Mutational Analysis of a Minibinder Against a YbjN Domain-Containing Protein

The target is a YbjN domain-containing protein from Fusobacteriales, possibly a single domain of the full protein. Its binding site spans a set of strands with their adjoining loops and helices, and mixes nonpolar patches with charged side chains. The binder is a helical design of 72 residues.

Target sequence: MVKIRKVEEKNLEEVLLENGYLVEKKEGIYFVKFKEFDAKAVMLEEGETLFVQVDLVGVDDLHNDVALYKKLLDLNTEILPVSIAIDSTDKGNQRLVINESLEIENLDENELLKVFDTIDMSFGKIFNLLKEYKK

Starting binder sequence: MSIAERYALGIRYAEAGEYQKALKIFVELVQEVPDNPDYPEMKEILRRLIFKVAREELGEAKNSPMNRHFDQ

Co-folded model of the target and the binder:
């Protein structure tokens, strides 16, 4: 089992719940429902790092144009601290995702919330771009 | 099976979309040989598989949030 390490001075679930995010934990994995969009993040603590990922869409559902990827890279400058990336775990089924990681040592509530708040506020920009390239 | 054979099997399962089977293999490999210098990407593979399995539990494989939003 991957060792999951909670922030000892703060409860991650409690911080998110207090700020309007619904949180469910199963087998050491956190599922976090966003406030504005019908989407969920997966959050995983591995060692001293907290990883957050949101699944967006399959690459095969998009017109795979160089211009799209240039625009995605440019968009990443507008959605800090998070970024859009390609998950290539399955080369035949690549997916666009949002990724972020946080160091757990001395993590404060605002750092955690900025990740989720930024993602929630960024879905509109991401939708608008991806819609232009949808097959 | 050797470490190399189990690693290759785990990769084949992942490429076939059998993420639960791949996950089981990589959990065992990482527990047996943490930070194996011959397989430096093993923990990253494990993390990606955990996200894949979690996505299946959410039921979002074909009906991603983006697709649901645009099809309404």
């Amino acid at each position: 089992m991957v060792k999951i390490r909670k922030v000892e001075e703060k409860n991650l679930e409690e911080v998110l719940l207090e700020n309007g995010y619904l949180v469910e934990k199963k087998e050491g994995i956190y599922f976090v429902k966003f406030k504005e969009f019908d989407a969920k993040a997966v959050m995983l603590e591995e060692g001293e790092t907290l990883f957050v990922q949101v699944d967006l869409v399959g690459v095969d559902d998009l017109h795979n144009d160089v211009a799209l990827y240039k625009k995605l890279l440019d968009l990443n400058t507008e959605i800090l601290p998070v970024s859009i990336a390609i998950d290539s775990t399955d080369k035949g089924n690549q997916r666009l995702v949002i990724n972020e990681s946080l160091e757990i040592e001395n993590l404060d509530e605002n750092e955690l919330l900025k990740v989720f708040d930024t993602i929630d506020m960024s879905f509109g920009k991401i939708f608008n771009l991806l819609k232009e390239y949808k097959k | 099976m050797s470490i190399a054979e189990r690693y290759a099997l785990g990769i084949r399962y992942a490429e076939a979309g059998e993420y639960q089977k791949a996950l089981k293999i990589f959990v065992e490999l990482v527990q047996e040989v943490p930070d194996n210098p011959d397989y430096p990407e093993m923990k990253e593979i494990l993390r990606r598989l955990i996200f894949k399995v979690a996505r299946e539990e959410l039921g979002e494989a074909k009906n991603s949030p983006m697709n649901r939003h645009f099809d309404q």

All structures and outcomes here are computed from models of the interface rather than measured. Each candidate is made from, and compared with, the best design so far, called the reference. Mutations always refer to the binder.

1. The Ala14Asn/Lys43Pro/Pro65Arg candidate is predicted to bind about as well as the reference, here the starting design. Positions 14 and 43 make little contact before or after. Pro65 rests on target Ala39, whereas Arg65 forms a salt bridge with target Asp38 but approaches target Lys40, so attraction and repulsion may cancel. The mutations are not kept.

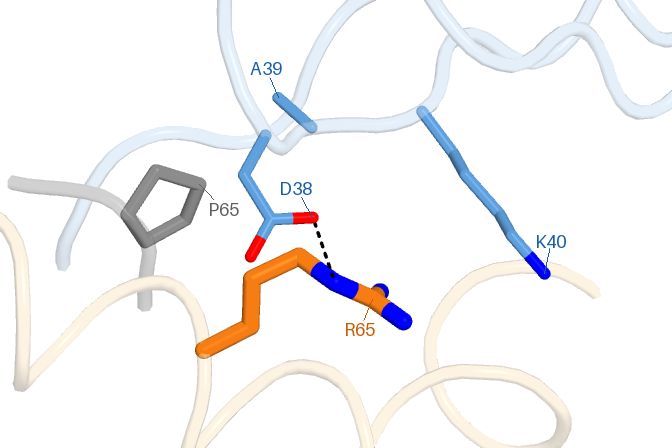
Pro65Arg near target Asp38, Ala39 and Lys40, with the old binder overlaid on the new pose (old side chain gray, new orange, target residues blue). These views use one predicted model apiece and draw its polar contacts as dashes; the discussion ignores those that don't recur across predictions.

2. For His69Tyr, we would expect binding on par with that of the reference, which stays. Both rings lie against target Phe37 and Phe127. Tyrosine adds a hydrogen bond to target Asn128, without evident benefit.

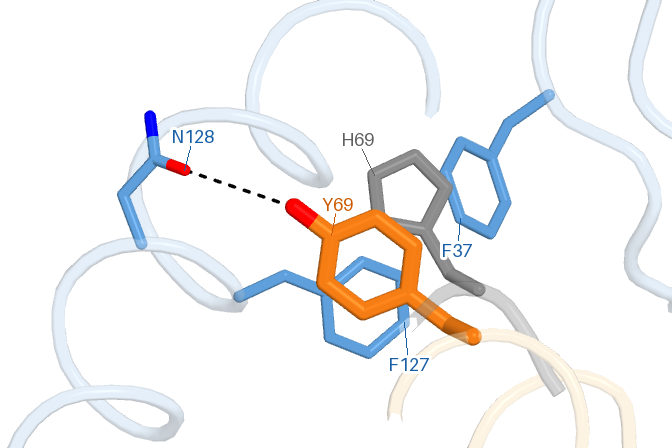
His69Tyr beside target Phe37, Phe127 and Asn128.

3. Glu15Lys/Lys52Glu/His69Gln is predicted to weaken binding and is dropped. The candidate cannot be placed reliably on the target, so only the old contacts offer clues. Glu15 is peripheral, but Lys52 pairs with target Asp87, which glutamate could repel, and His69 offers target Phe37 and Phe127 a ring that glutamine lacks.

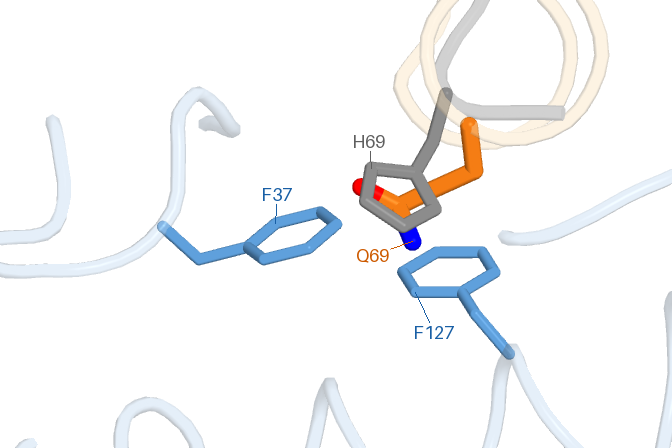
His69Gln with target Phe37 and Phe127.

4. Assessed for binding, Phe70Ile is computed to hold the target less strongly than the reference, and is not kept. Phe70 lies against target Phe127, Leu130, Lys131 and Lys134. The new arrangement is uncertain, but a smaller, branched side chain probably covers this patch less well.

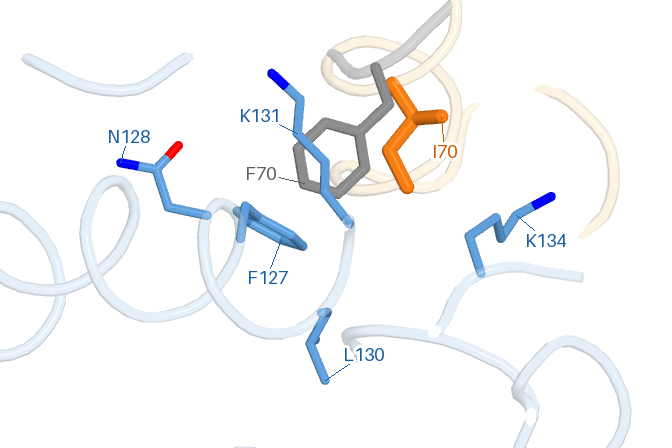
Phe70Ile among target Phe127, Leu130, Lys131 and Lys134.

5. As a variant of the reference, Ala61Ile/Met66Phe/Phe70Glu is a weaker predicted binder and is discarded. No dependable pose emerges. Ala61 has no steady contact, while Met66 and Phe70 share target Phe127 and Leu130. A rigid ring replacing flexible methionine, or a charge on this nonpolar surface, could each be responsible.

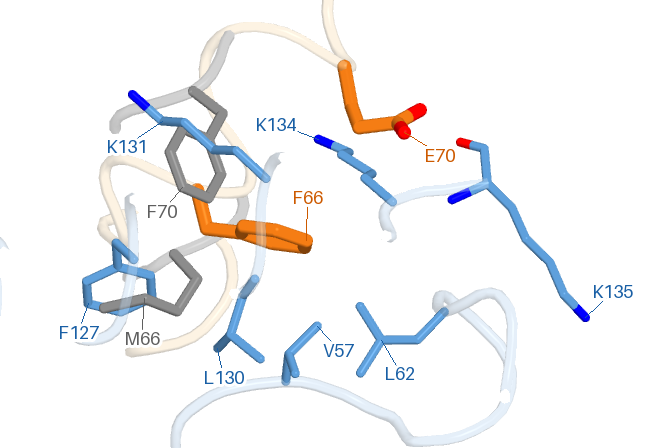
Met66Phe/Phe70Glu near target Val57, Phe127, Leu130 and Lys131.

6. Following Glu15Gln/Lys52Met/His69Tyr, the target is expected to be bound better. Glu15 only grazes target Asp90, whereas Gln15 hydrogen-bonds to the backbone of target Thr89 and Lys91. Position 52 trades its salt bridge with target Asp87 for packing against target Thr89, and Tyr69 preserves the aromatic contacts. Since His69Tyr alone is neutral, the gain plausibly arises along this target loop, where binder Tyr19 and Leu49 also add contacts. This candidate becomes the reference.

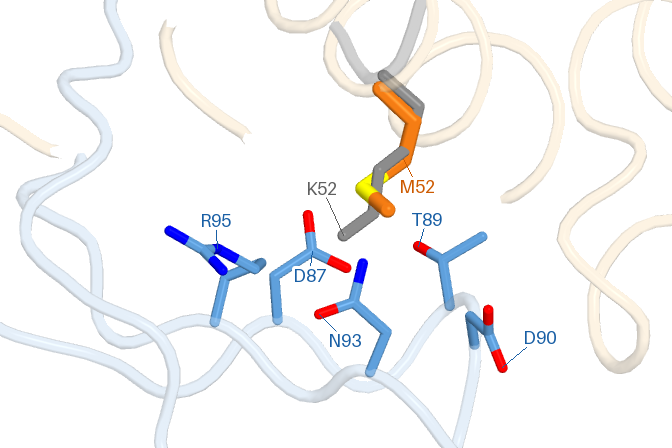
Lys52Met beside target Asp87, Thr89 and Asp90.

7. The Arg47Phe/Leu58Tyr/Phe70Ile candidate is predicted to bind far less avidly than the reference and is rejected. Its placement is unresolved. It removes the Arg47 salt bridge to target Glu46, enlarges a residue lying against target Phe31 and Lys40, and repeats the unfavorable Phe70Ile; all three may contribute.

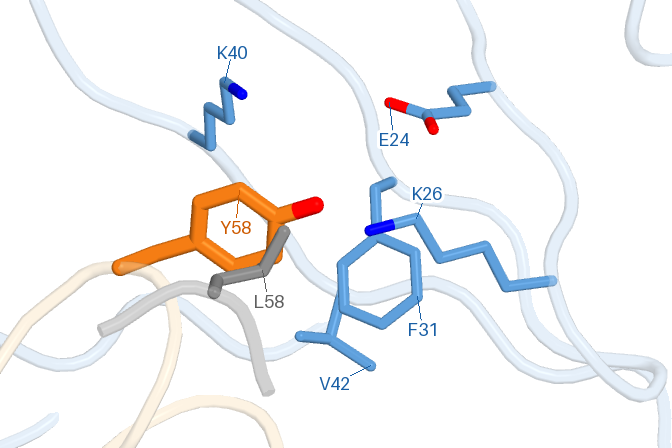
Leu58Tyr near target Lys26, Phe31 and Lys40.

8. For Tyr7Phe/Gln15Glu/Leu58Ser, we would expect binding to match that of the reference, which is retained. Position 7 makes no steady contact, Glu15 gives up the backbone hydrogen bonds, and Ser58 keeps target Phe31 while losing target Lys40. Neither the Gln15 bonds nor the bulk of Leu58 appears essential.

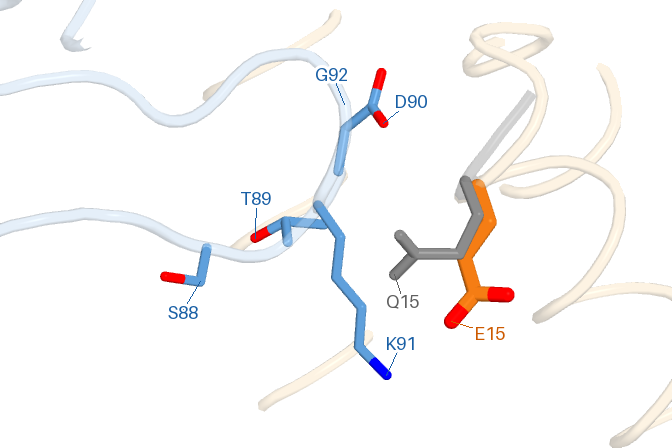
Gln15Glu beside target Thr89, Asp90 and Lys91.

9. Ala54Asp is predicted to weaken binding greatly and is dropped. Ala54, in the third helix, fits against target Phe31 and Val42. The model gives no trustworthy new pose, but burying a larger, charged group between nonpolar side chains is probably costly.

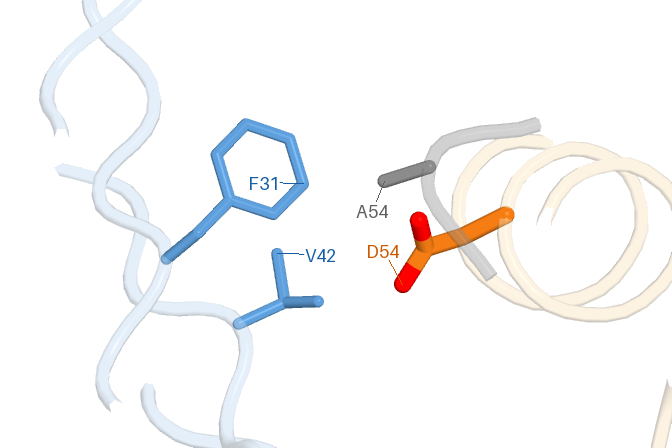
Ala54Asp overlaid on the earlier pose, with target Phe31 and Val42.

10. Binding by Leu58Ile/Met66Arg/Arg68Tyr is computed to be weaker, and the reference stands. The new contacts cannot be established. Ile58 reshapes a contact with target Phe31, Arg66 brings charge to where methionine meets target Val57, Leu62, Phe127 and Leu130, and Tyr68 forfeits a salt bridge to target Asp38. Their effects are not separable.

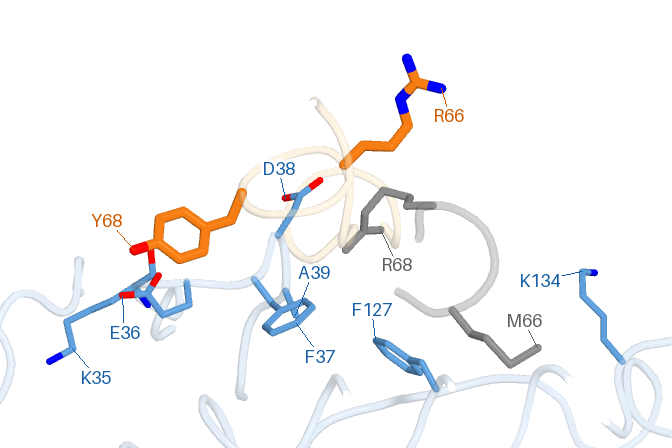
Met66Arg/Arg68Tyr overlaid on the earlier pose, near target Phe37, Asp38 and Phe127.

11. As a variant of the reference, Glu56Tyr is a far stronger predicted binder. Glu56, in the third helix, has no steady partner, whereas tyrosine hydrogen-bonds to target Asp90. Its hydroxyl probably suits that aspartate better than another negative charge does. Elsewhere Gln15 loses its contacts, while binder Leu23, Val27 and Val30 engage target Ile29, Gly28 and Glu46, respectively, suggesting that the second helix settles closer. This candidate becomes the reference.

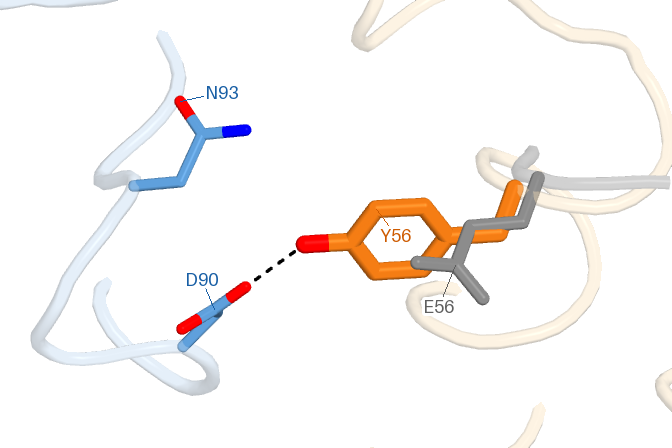
Glu56Tyr with target Asp90 and Asn93.

12. Following Tyr56Glu/Tyr69His/Phe70Leu, the target is expected to be bound far worse, so the reference is unchanged. The bond from position 56 to target Asp90 disappears, along with the newly gained second-helix contacts. His69 lacks the contact with target Phe37, and Leu70 that with target Phe127. Reversing Glu56Tyr probably explains much of the loss, although binder Tyr19 now bonds to target Asp90.

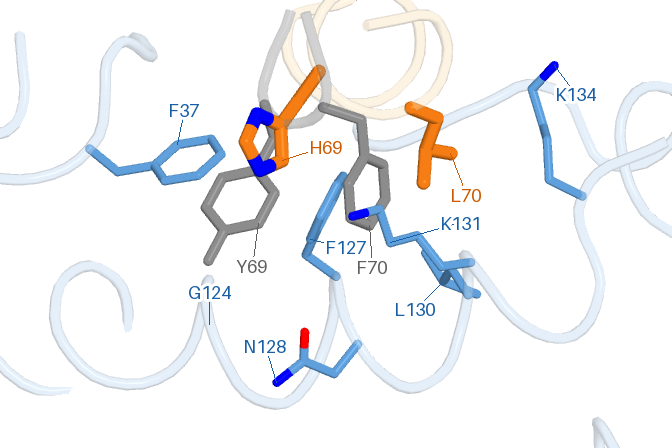
Tyr69His/Phe70Leu among target Phe37, Phe127, Lys131 and Lys134.

13. The Gln20Tyr/Arg48Ser/Tyr56Leu candidate is expected to bind far less avidly and is discarded. Its pose is in doubt. Gln20 scarcely reaches the target, but Arg48 and Tyr56 hydrogen-bond to target Thr89 and Asp90, respectively. Serine may be too short to keep the first bond, and leucine cannot form the second.

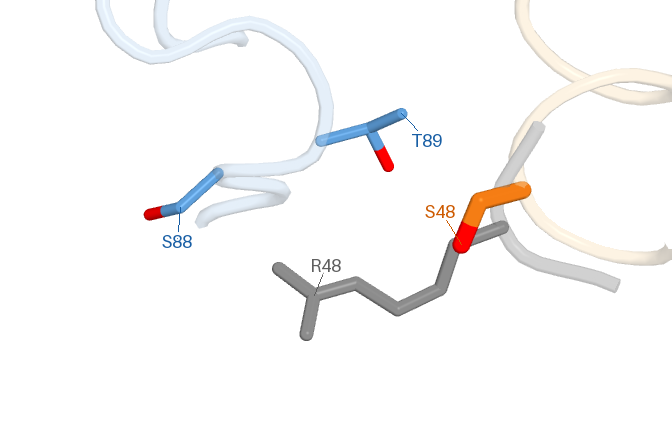
Arg48Ser beside target Ser88 and Thr89.

14. For Gln31His, we would expect binding on par with that of the reference, which stays. Gln31 hydrogen-bonds to the backbone of target Glu45, while histidine merely brushes target Glu45 and Glu46. That bond seems to contribute little.

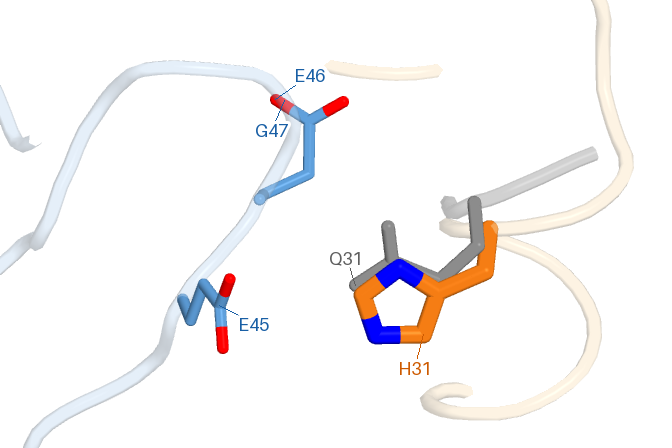
Gln31His near target Glu45, Glu46 and Gly47.

15. Leu23Ile/Lys43Gly/Tyr56Lys is predicted to weaken binding sharply and is rejected. Ile23 loses target Ile29, Gly43 loses a salt bridge to target Glu46, and Lys56 finds no steady partner. Binder Val27, Val30 and Gln31 also lose contacts. No single cause is isolated, but a positive charge at position 56 does not reproduce the tyrosine's bond to target Asp90.

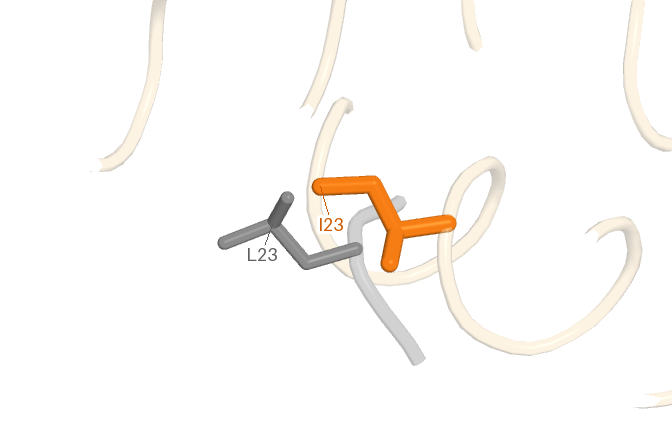
Leu23Ile, with the old binder overlaid on the new pose and no target residue near enough to draw.

16. Binding by Leu23Phe/Ser64Gln/Tyr69Ile is computed to be far weaker, and the reference stands. The candidate has no reliable placement. Larger residues replace Leu23 and Ser64, which touch target Ile29 and Val57, respectively, and isoleucine removes the ring that meets target Phe37, Gly124 and Phe127. Crowding or lost aromatic packing could be involved.

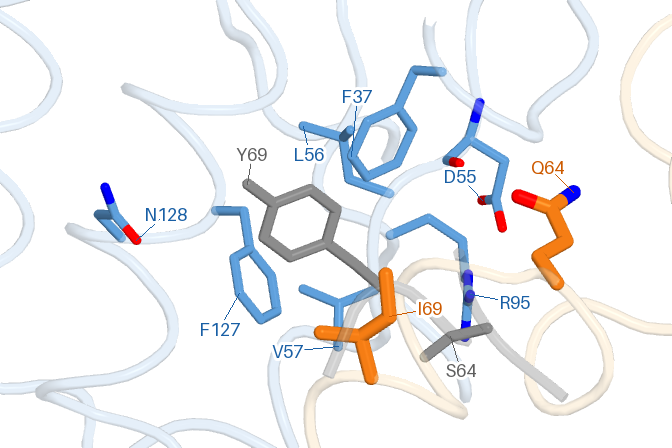
Ser64Gln/Tyr69Ile near target Phe37, Val57 and Phe127.

17. As a variant of the reference, Arg47Glu is a far weaker predicted binder and is dropped. Both side chains lie against target Leu44 and Phe51, but glutamate puts a negative charge beside target Glu46. With packing preserved, repulsion is the likeliest explanation.

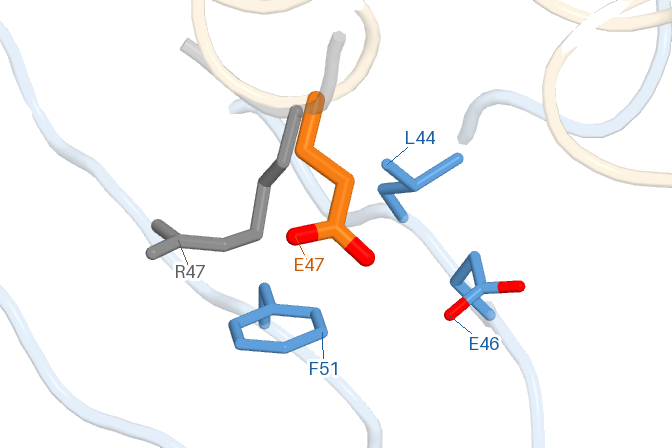
Arg47Glu with target Leu44, Glu46 and Phe51.

18. Following Leu23Phe alone, the target is expected to be bound far worse, so leucine stays. Phenylalanine retains target Ile29 and also reaches target Glu27 and Phe31. These contacts do not explain the loss, although the result suggests that this mutation contributes to the outcome of candidate 16.

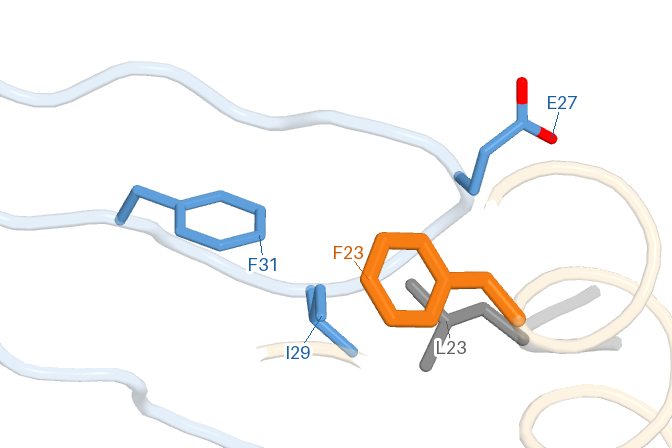
Leu23Phe beside target Glu27, Ile29 and Phe31.

19. The Gln20Glu/Glu57Val/Leu58Ser candidate is predicted to bind more avidly than the reference. Position 20, formerly marginal, takes over the salt bridge to target Lys26 from Glu57, despite nearby target Glu27. Binder Val57 adds nonpolar contact with target Phe31, which Ser58 still touches. Binder Tyr56 gains a hydrogen bond to target Asn93, and binder Glu60 one to the backbone of target Lys40. The benefit may come from matching both the charge and the ring, though no mutation is isolated. All three are kept.

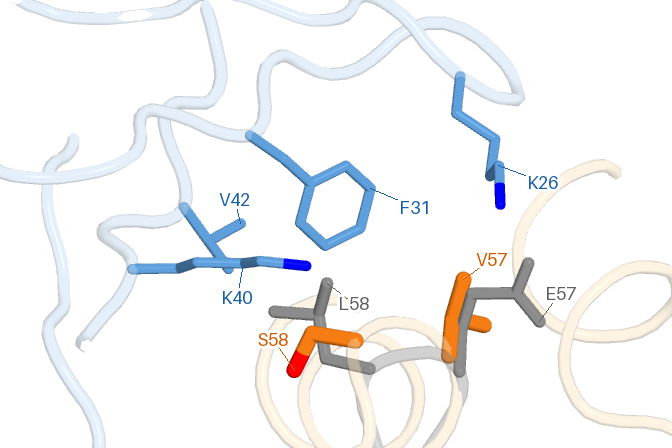
Glu57Val/Leu58Ser among target Lys26, Phe31, Lys40 and Val42.

The best design overall is candidate 19, which differs from the start by Glu15Gln/Gln20Glu/Lys52Met/Glu56Tyr/Glu57Val/Leu58Ser/His69Tyr. Its interface is modelled with confidence, and it is predicted to bind far better than the starting design.

Final binder sequence: MSIAERYALGIRYAQAGEYEKALKIFVELVQEVPDNPDYPEMKEILRRLIFMVARYVSGEAKNSPMNRYFDQ

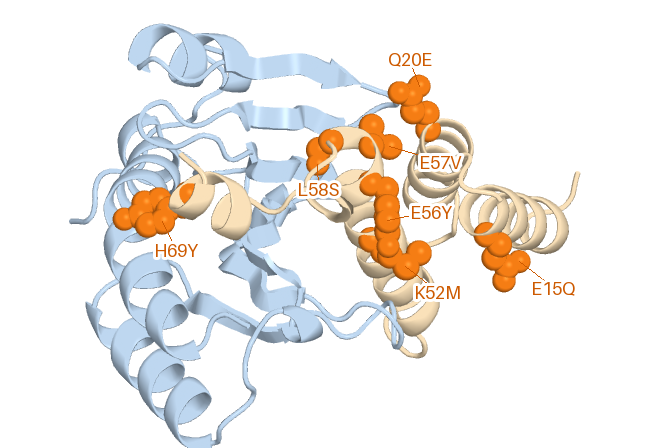
The final complex, with the target pale blue, the binder pale orange and side chains that differ from the start as orange spheres.

The predictions favor a binder whose third helix covers the target's strands with nonpolar Ile50 and Phe51 and a small Ala54. Around these, they favor arginine at 47 beside target Glu46 and, most clearly, tyrosine at 56 reaching the target loop that bears Asp90 and Asn93. Met52, Glu20, Val57 and Ser58 are supported only in combination with other mutations. In the second helix, leucine suits position 23 against target Ile29. In the fourth, the surface around target Phe127 is best served by methionine at 66, an aromatic ring at 69 and phenylalanine at 70. The changes to avoid are acidic residues at 47 or 54, loss of Tyr56, phenylalanine at 23 and isoleucine at 70, and probably any charge at 66 or 70.